Point mutations in a minibinder against a gamma-glutamylcyclotransferase AIG2-like protein

The target is the gamma-glutamylcyclotransferase AIG2-like domain-containing protein from Oceanithermus.

Target sequence, possibly a single domain of the protein: MEVAGVFAYGSLLPGERYHAVARRAGLLRRTPARLEGHRLYALPAGYPAAVPGAGAVEGELFEFRDLEAALRVLDRFEAADGLYRRVVVRVKTPAGVRRAWAYLAEAAAVARRGGVPWPSGRWRGRRA

Starting sequence of the 89-residue minibinder: SEEEIEERIEKESREIAKEFLEKYGDDVDEDGEPLVSEEQLKDLAEKLIAIVPSDDYIAEALVVAFEYLADNNEAIGKLFAIYIRENDN

The two are predicted to dock like this:
């Protein structure tokens, strides 16, 4: 029932451009995680968006020292341009299913931005 | 030290963002919307990039400035977040 943290699948991941946002928000713990029932798209601007649909998205469950405070930071950064909405999802981790916030987009918004399917569902490591 | 570099970047990025708001924070139209242009946002980002000792610190400088802007002028903070997201290089 309790929301454990934030599911990160894009620019917030370690080694990605804006991981510092998560660090500054008080990131405490990271666990590999998978979001089923969603499909990943690559946007022309160089970052991804996950949309409900057939597929899976790979990422991490981020747990924070103070989740409520972290969400205030992340909301200001992630939701500024109106693409993402923060929703509660269920993610699979090695220790089981956890509830997490995720920043997701709608298919119509991704289409308007010229999003291209990213079938692997895995953003991190795409350049290796 | 890396801690000293990060502290300096945090201080200088806030100062740059503060100066930006002093210059442009009151430039609004009749509805209260910012008149700040994309060119001015680009100049802000370039100033922030100029103070870092390596590319490893660029995102930190931008995020520190974003947080200051958002805390003190929500509308300009939003414009800057959009700018940096769209121009991620």
């Amino acid at each position: 029932m309790e929301v454990a943290g934030v599911f990160a699948y894009g620019s917030l991941l370690p080694g990605e451009r804006y991981h510092a946002v998560a660090r500054r928000a008080g990131l405490l713990r990271r666990t590999p995680a998978r979001l089923e029932g969603h499909r990943l798209y690559a946007l022309p601007a160089g970052y991804p968006a996950a949309v409900p649909g057939a597929g899976a998205v790979e990422g991490e469950l981020f747990e924070f020292r103070d989740l409520e405070a972290a969400l205030r930071v992340l909301d200001r950064f992630e939701a500024a341009d109106g693409l993402y909405r923060r929703v509660v999802v269920r993610v699979k981790t090695p220790a089981g299913v956890r509830r997490a916030w995720a920043y997701l987009a709608e298919a119509a918004a991704v289409a308007r931005r010229g999003g291209v399917p990213w079938p692997s569902g895995r953003w991190r490591g795409r350049r290796a | 030290s890396e801690e000293e570099i990060e502290e300096r970047i945090e201080k200088e990025s806030r100062e740059i963002a503060k100066e930006f708001l002093e210059k442009y924070g009151d430039d609004v139209d009749e509805d209260g919307e910012p008149l700040v242009s994309e060119e001015q946002l680009k100049d802000l980002a370039e100033k922030l990039i100029a103070i870092v000792p390596s590319d490893d610190y660029i995102a930190e400088a931008l995020v520190v400035a974003f947080e200051y802007l958002a805390d003190n002028n929500e509308a300009i903070g939003k414009l800057f977040a959009i700018y940096i997201r769209e121009n991620d290089n």

Every structure and binding outcome described here is a computational prediction, not a measurement.

Given F66E, in helix 3 of the binder, binding is expected to be greatly diminished. In the starting design, F66 rests against target R76 and F77, whereas the mutant cannot be placed on the target with confidence. A phenyl ring suits both the aromatic face of F77 and the aliphatic stem of R76. Glutamate could in principle pair with the arginine, but the cost of putting a charge on this nonpolar surface probably dominates. The starting design remains the parent sequence.

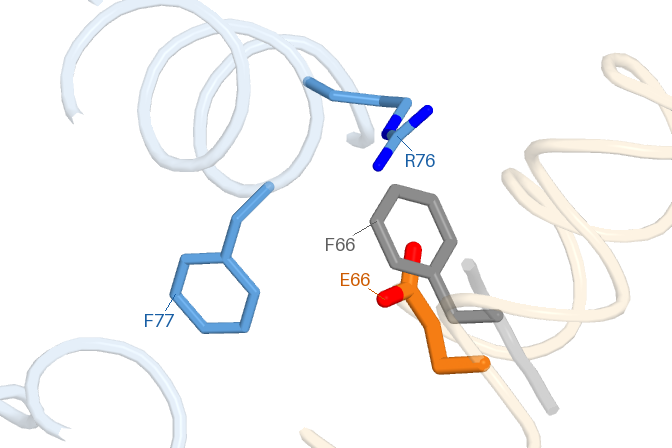
F66E beside target R76 and F77, with the old side chain in gray, the new one in orange and target residues in blue. Each close-up shows one of several predicted models, with close polar atoms joined by dashes; some don't hold up in repeat predictions, and the text doesn't count them.

If V63S is introduced, the predicted verdict is severe impairment of binding. Binder V63, about a turn before F66 on helix 3, lies against target V21, and with serine no reliable arrangement of the complex emerges. The smaller, polar side chain presumably gives up a hydrophobic contact that helps seat the helix. Valine is retained.

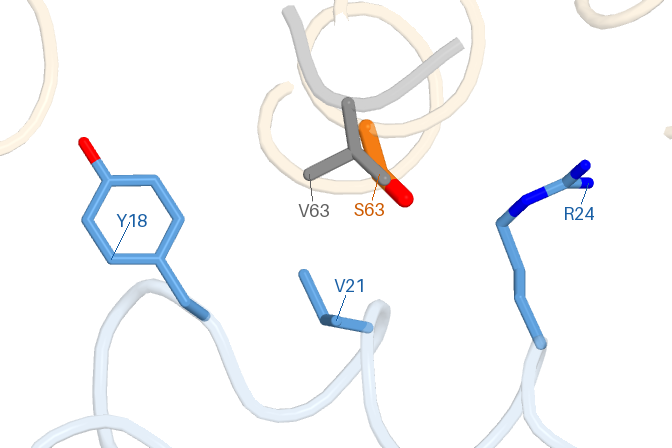
V63S with target Y18, V21 and R24.

In models of the complex, the I82F mutant binds about as favorably as the parent sequence. At this helix 4 position, isoleucine and phenylalanine both lean on target A80 and D81, and the mutant also brings binder A59 against target R17. The larger ring seems to fit without adding anything useful, and the mutation is not kept.

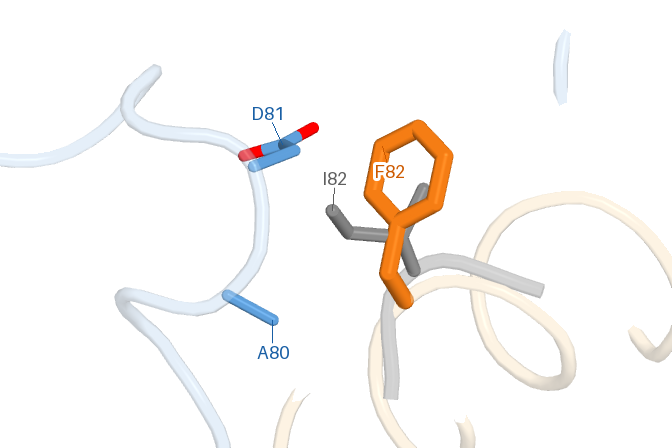
I82F next to target A80 and D81.

Introduced into the parent sequence, F66L produces essentially no net change in predicted binding. Leucine keeps the contact with target F77 but lets go of R76. Elsewhere, binder V63 and V64 meet target R24, while binder E86 loses its hydrogen bond to target Y47. Set beside F66E, this suggests that position 66 needs a sizeable hydrophobic side chain, though not necessarily an aromatic one. F66 stays.

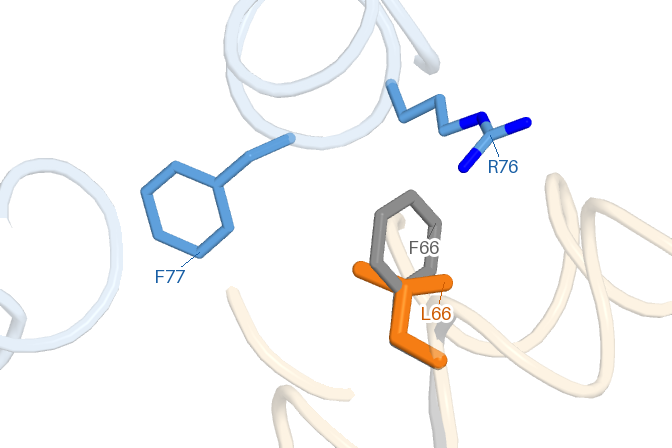
F66L with target R76 and F77.

A59G appears to improve modelled binding. In helix 3, A59 sits against target Y18, whereas glycine only grazes R17 and Y18. New packing forms farther along the helix, between binder L62 and target Y18 and between binder V63 and target A20. Although glycine usually costs a helix some stability, removing the methyl group may let these larger neighbors settle onto the target. A59G joins the parent sequence.

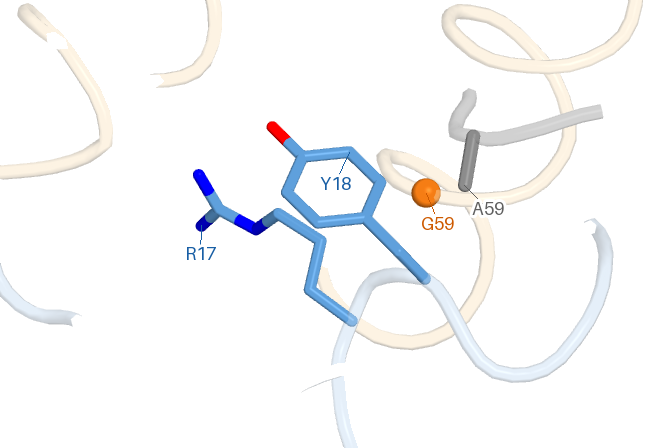
A59G near target R17 and Y18.

The expected effect of R85V is much weaker binding. In the current parent sequence, R85 extends from helix 4 to lie against target Y47, F77 and E78, hydrogen bonding to the backbone of F77 and E78 and forming a salt bridge with E78. The mutant has no well-defined binding mode. Valine is short and its side chain has neither a charge nor a hydrogen bond donor, which probably accounts for the loss. R85 is retained.

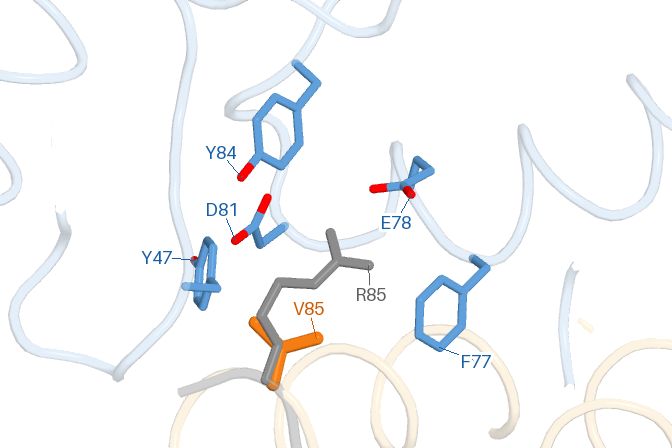
R85V among target Y47, F77, E78, D81 and Y84.

Given E6R, in helix 1, binding is predicted to improve. Binder E6 has no consistent contact with the target, while arginine lies against target R23, bringing like charges close together. Arginine side chains can stack despite their charge, but the contacts do not clearly explain why a basic residue outperforms an acidic one here. E6R is carried forward alongside A59G.

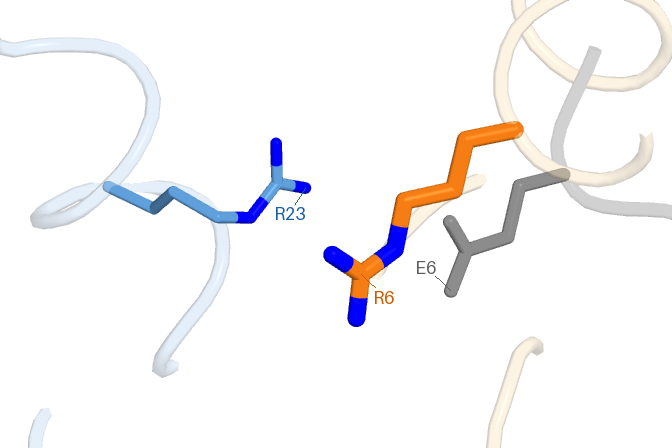
E6R beside target R23.

If R85V is introduced into this updated parent sequence, the prediction is again severe impairment. The binder's arginine still engages target Y47, F77 and E78, and valine again leaves the placement of the binder uncertain. Whatever R6 contributes from helix 1, it evidently cannot make up for the salt bridge, hydrogen bonds and packing of R85. The mutation is discarded.

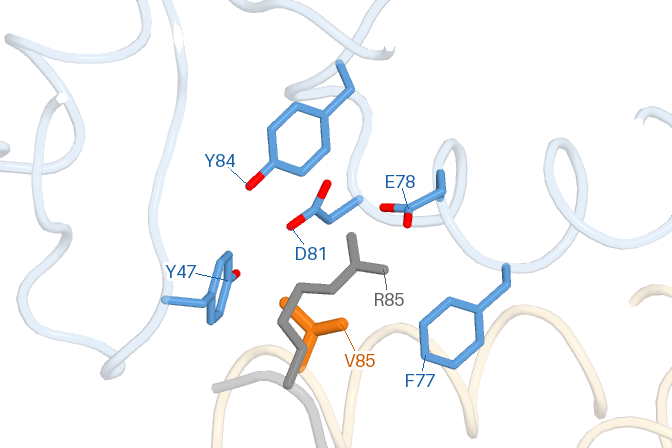
R85V in the E6R background, with target Y47, F77, E78, D81 and Y84.

In models of the complex, the R85M mutant binds far less favorably than the parent sequence. Methionine is long and flexible and might mimic the arginine stem against target Y47 and F77, yet no dependable complex results. Reach and hydrophobic surface therefore seem insufficient without the charged tip that holds target E78 and the adjacent backbone. The parent sequence is unchanged.

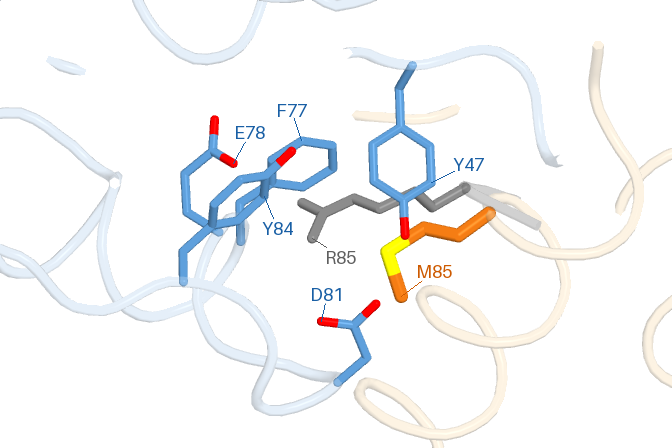
R85M overlaid on the parent's pose, with target Y47, F77, E78, D81 and Y84.

Introduced into the parent sequence that now carries A59G+E6R, F66E produces a large loss in computed binding. Binder F66 still covers target R76 and F77, and the glutamate mutant once more finds no convincing position on the target. The same result in both backgrounds strengthens the inference that this patch calls for a nonpolar partner. Phenylalanine is kept.

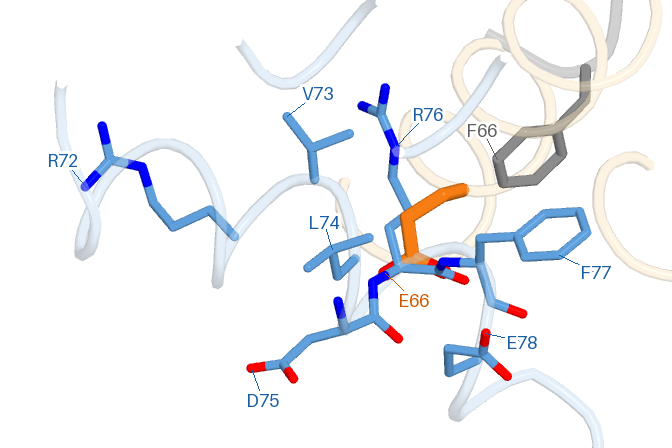
F66E overlaid on the parent's pose, with the target stretch from R72 to E78.

D88Y appears to improve predicted binding greatly. In the binder's C-terminal loop, D88 forms a salt bridge and a backbone hydrogen bond with target R17, whereas Y88 makes a backbone hydrogen bond with target Y18. Binder N89 now settles against target G46 and Y47, binder V63 gains contact with target Y18, and binder R14 is no longer close to the like charge of target R24. Since the gain comes despite a lost salt bridge, it plausibly reflects better seating of the loop and nearby helices more than any direct contact of the tyrosine ring. D88Y enters the parent sequence.

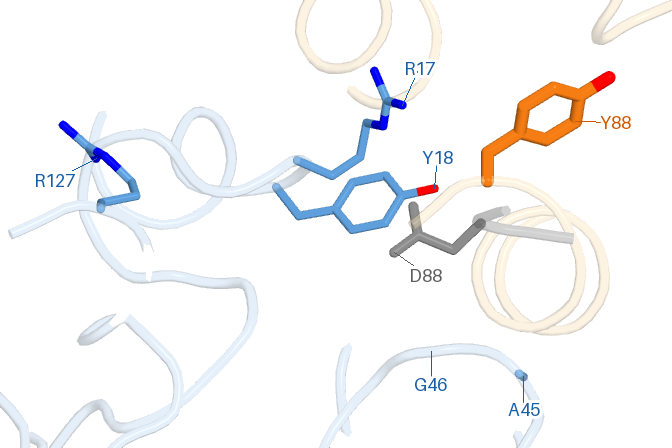
D88Y with target R17, Y18, A45, G46 and R127.

The expected effect of E67W is weaker binding. In helix 3, E67 lies along target R24 and forms a salt bridge with it. Tryptophan spreads over target V21, R24, V73, R76 and F77, and binder A70 gains a backbone hydrogen bond to R76. However, R24 loses its salt bridges to both binder E67 and E10, and binder R85 no longer packs against target E78. The broader contact apparently does not repay the loss of charge pairing at R24, and E67 stays.

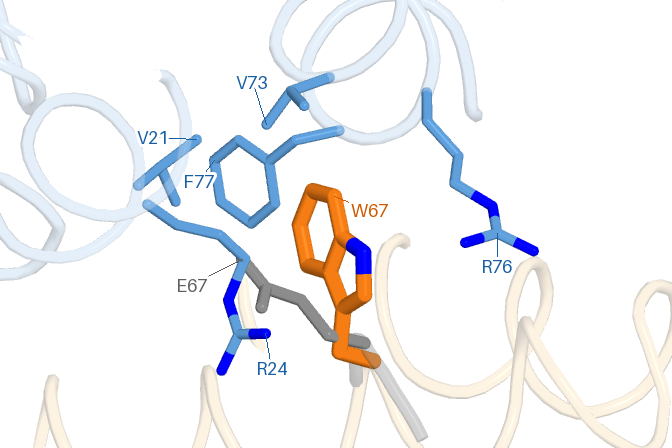
E67W with target V21, R24, V73, R76 and F77.

Given R85Y, binding is expected to be sharply diminished. Tyrosine preserves packing against target Y47 and F77 and hydrogen bonds to target S11 and E78, but it lacks arginine's salt bridge and its bonds to the backbone of F77 and E78. In the binder's terminal loop, Y88 gains a backbone hydrogen bond to target R17, while N89 loses its bond to the backbone of target A45. As with valine and methionine, the missing positive charge is a likely cause. Arginine is retained.

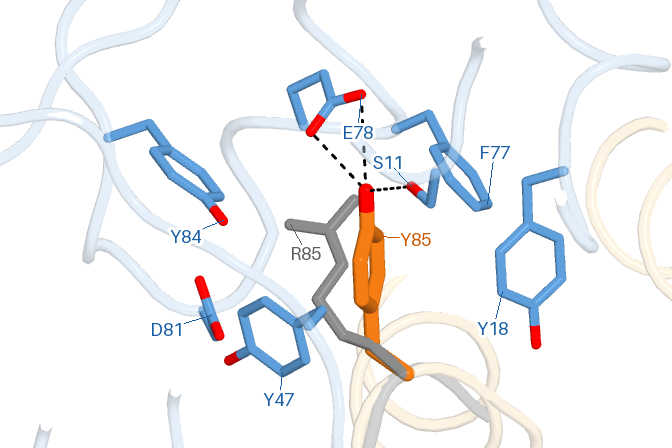
R85Y among target S11, Y18, Y47, F77, E78, D81 and Y84.

If I82K is introduced, the predicted verdict is no appreciable change. Lysine stays against target D81 but leaves A80, and it forms no salt bridge with the aspartate. Binder E86 is no longer near the like charge of D81, while binder R85 loses its hydrogen bond to the backbone of target E78, and these effects may offset each other. Together with I82F, the result marks position 82 as tolerant. The mutation is not adopted.

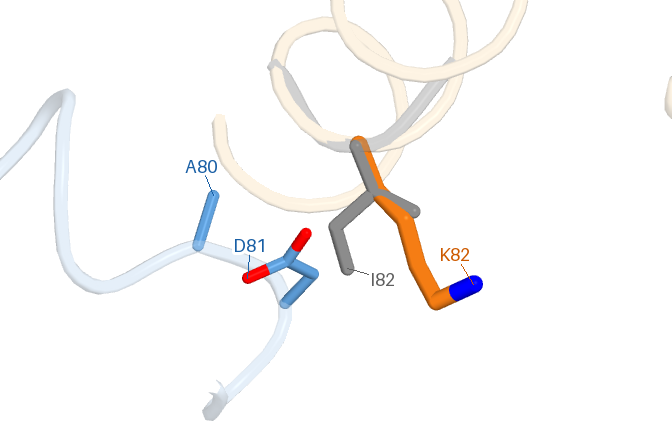
I82K next to target A80 and D81.

In models of the complex, the D55Q mutant binds about as favorably as the parent sequence. At this helix 3 position, aspartate and glutamine alike only brush target R17. The negative charge is probably too peripheral to contribute, so removing it matters little. D55 remains.

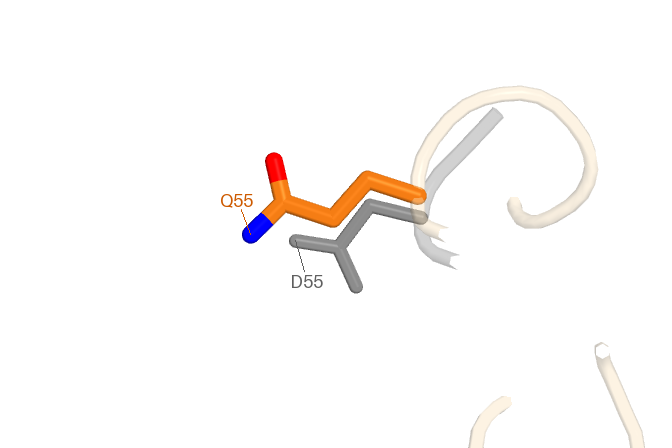
D55Q, with no target residue close enough to be drawn.

Introduced into the parent sequence, R85K produces little net change in computed binding. Lysine keeps the hydrogen bonds to the backbone of target F77 and E78, the packing against F77 and the salt bridge with E78. It gives up packing against target Y47 and E78 but adds a salt bridge with D81. The contrast with valine, methionine and tyrosine suggests that this site needs a positively charged hydrogen bond donor on a long side chain. With no advantage to lysine, R85 stays.

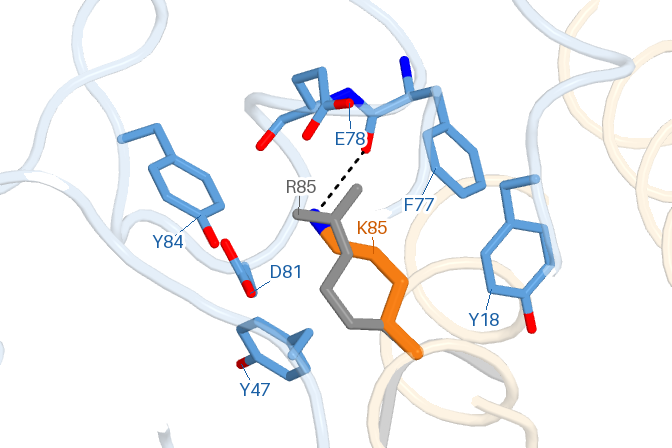
R85K among target Y18, Y47, F77, E78, D81 and Y84.

R6K appears to have no real effect on predicted binding. Lysine remains near the positive charge of target R23 but does not rest against it as arginine does. That packing is therefore unlikely to explain the earlier gain from E6R. Removing the glutamate or adding a positive charge may be what counts, for reasons the contacts do not reveal. R6 is kept.

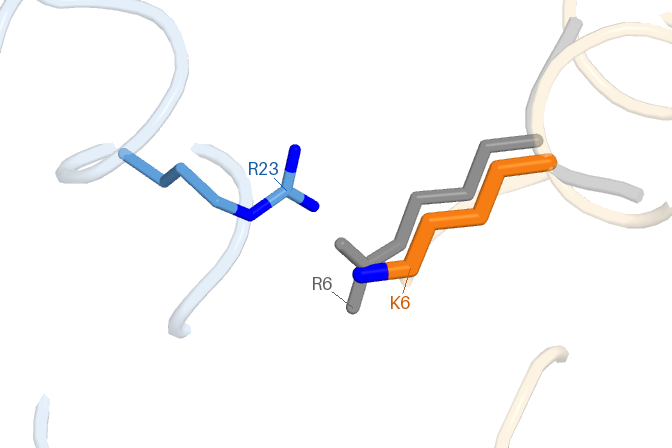
R6K beside target R23.

The expected effect of N89F is far weaker binding. N89, the binder's C-terminal residue, hydrogen bonds to the backbone of target A45 and nestles against G46 and Y47. With phenylalanine, the complex cannot be modelled with confidence. The ring cannot supply a side-chain hydrogen bond and may be too bulky to lie so close to the target loop. Asparagine is retained.

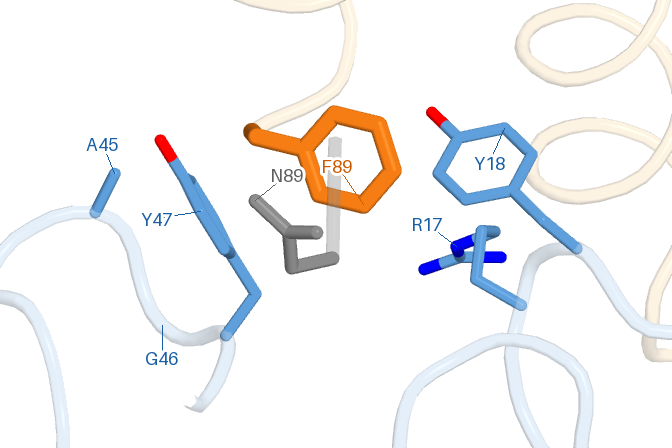
N89F overlaid on the parent's pose, with target R17, Y18, A45, G46 and Y47.

Given A70Q, binding is predicted to be greatly diminished. In helix 3, A70 touches target R76, which also pairs with the neighboring binder D71, and the glutamine mutant yields no trustworthy placement. A methyl group permits close approach, so the longer polar side chain may crowd R76 and push the helices apart. The mutation is not carried forward.

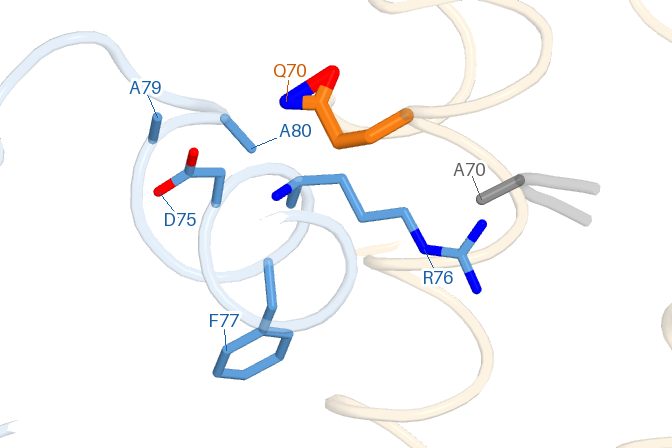
A70Q overlaid on the parent's pose, with target D75, R76, F77, A79 and A80.

The best design overall is E6R+A59G+D88Y, which has a confidently modelled interface and is predicted to bind far better than the starting design.

Final sequence: SEEEIRERIEKESREIAKEFLEKYGDDVDEDGEPLVSEEQLKDLAEKLIAIVPSDDYIGEALVVAFEYLADNNEAIGKLFAIYIRENYN

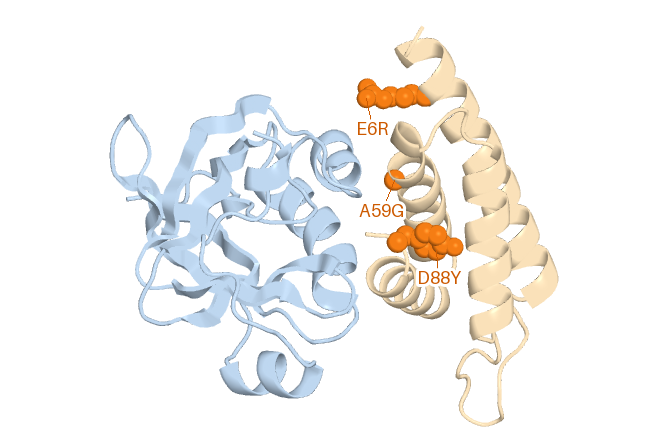
The whole final complex, with the target in pale blue, the binder in pale orange and the side chains that differ from the start as orange spheres.

The predictions favor a binder that combines a charged anchor with a hydrophobic helix face. The anchor is binder position 85, where arginine or lysine pairs with target E78 and bonds to the backbone of F77 and E78. On helix 3, they favor valine at 63 against target Y18, A20 and V21, and phenylalanine or leucine at 66 against target F77. Small residues are preferred on either side, with glycine at 59 near target Y18 and alanine at 70 against target R76. Acidic binder residues meet the surrounding target arginines, E10 and E67 at R24, E60 at R23 and D71 at R76, although only E67 is tested by mutation.

In the binder's terminal loop, the predictions favor tyrosine over aspartate at 88 and asparagine over phenylalanine at 89. A basic residue is preferred to glutamate at 6, while positions 55 and 82 tolerate the substitutions tried. The changes to avoid are an uncharged residue at 85, serine at 63, a negative charge at 66, added bulk at 70 or 89, and trading the salt bridge at 67 for a large aromatic contact.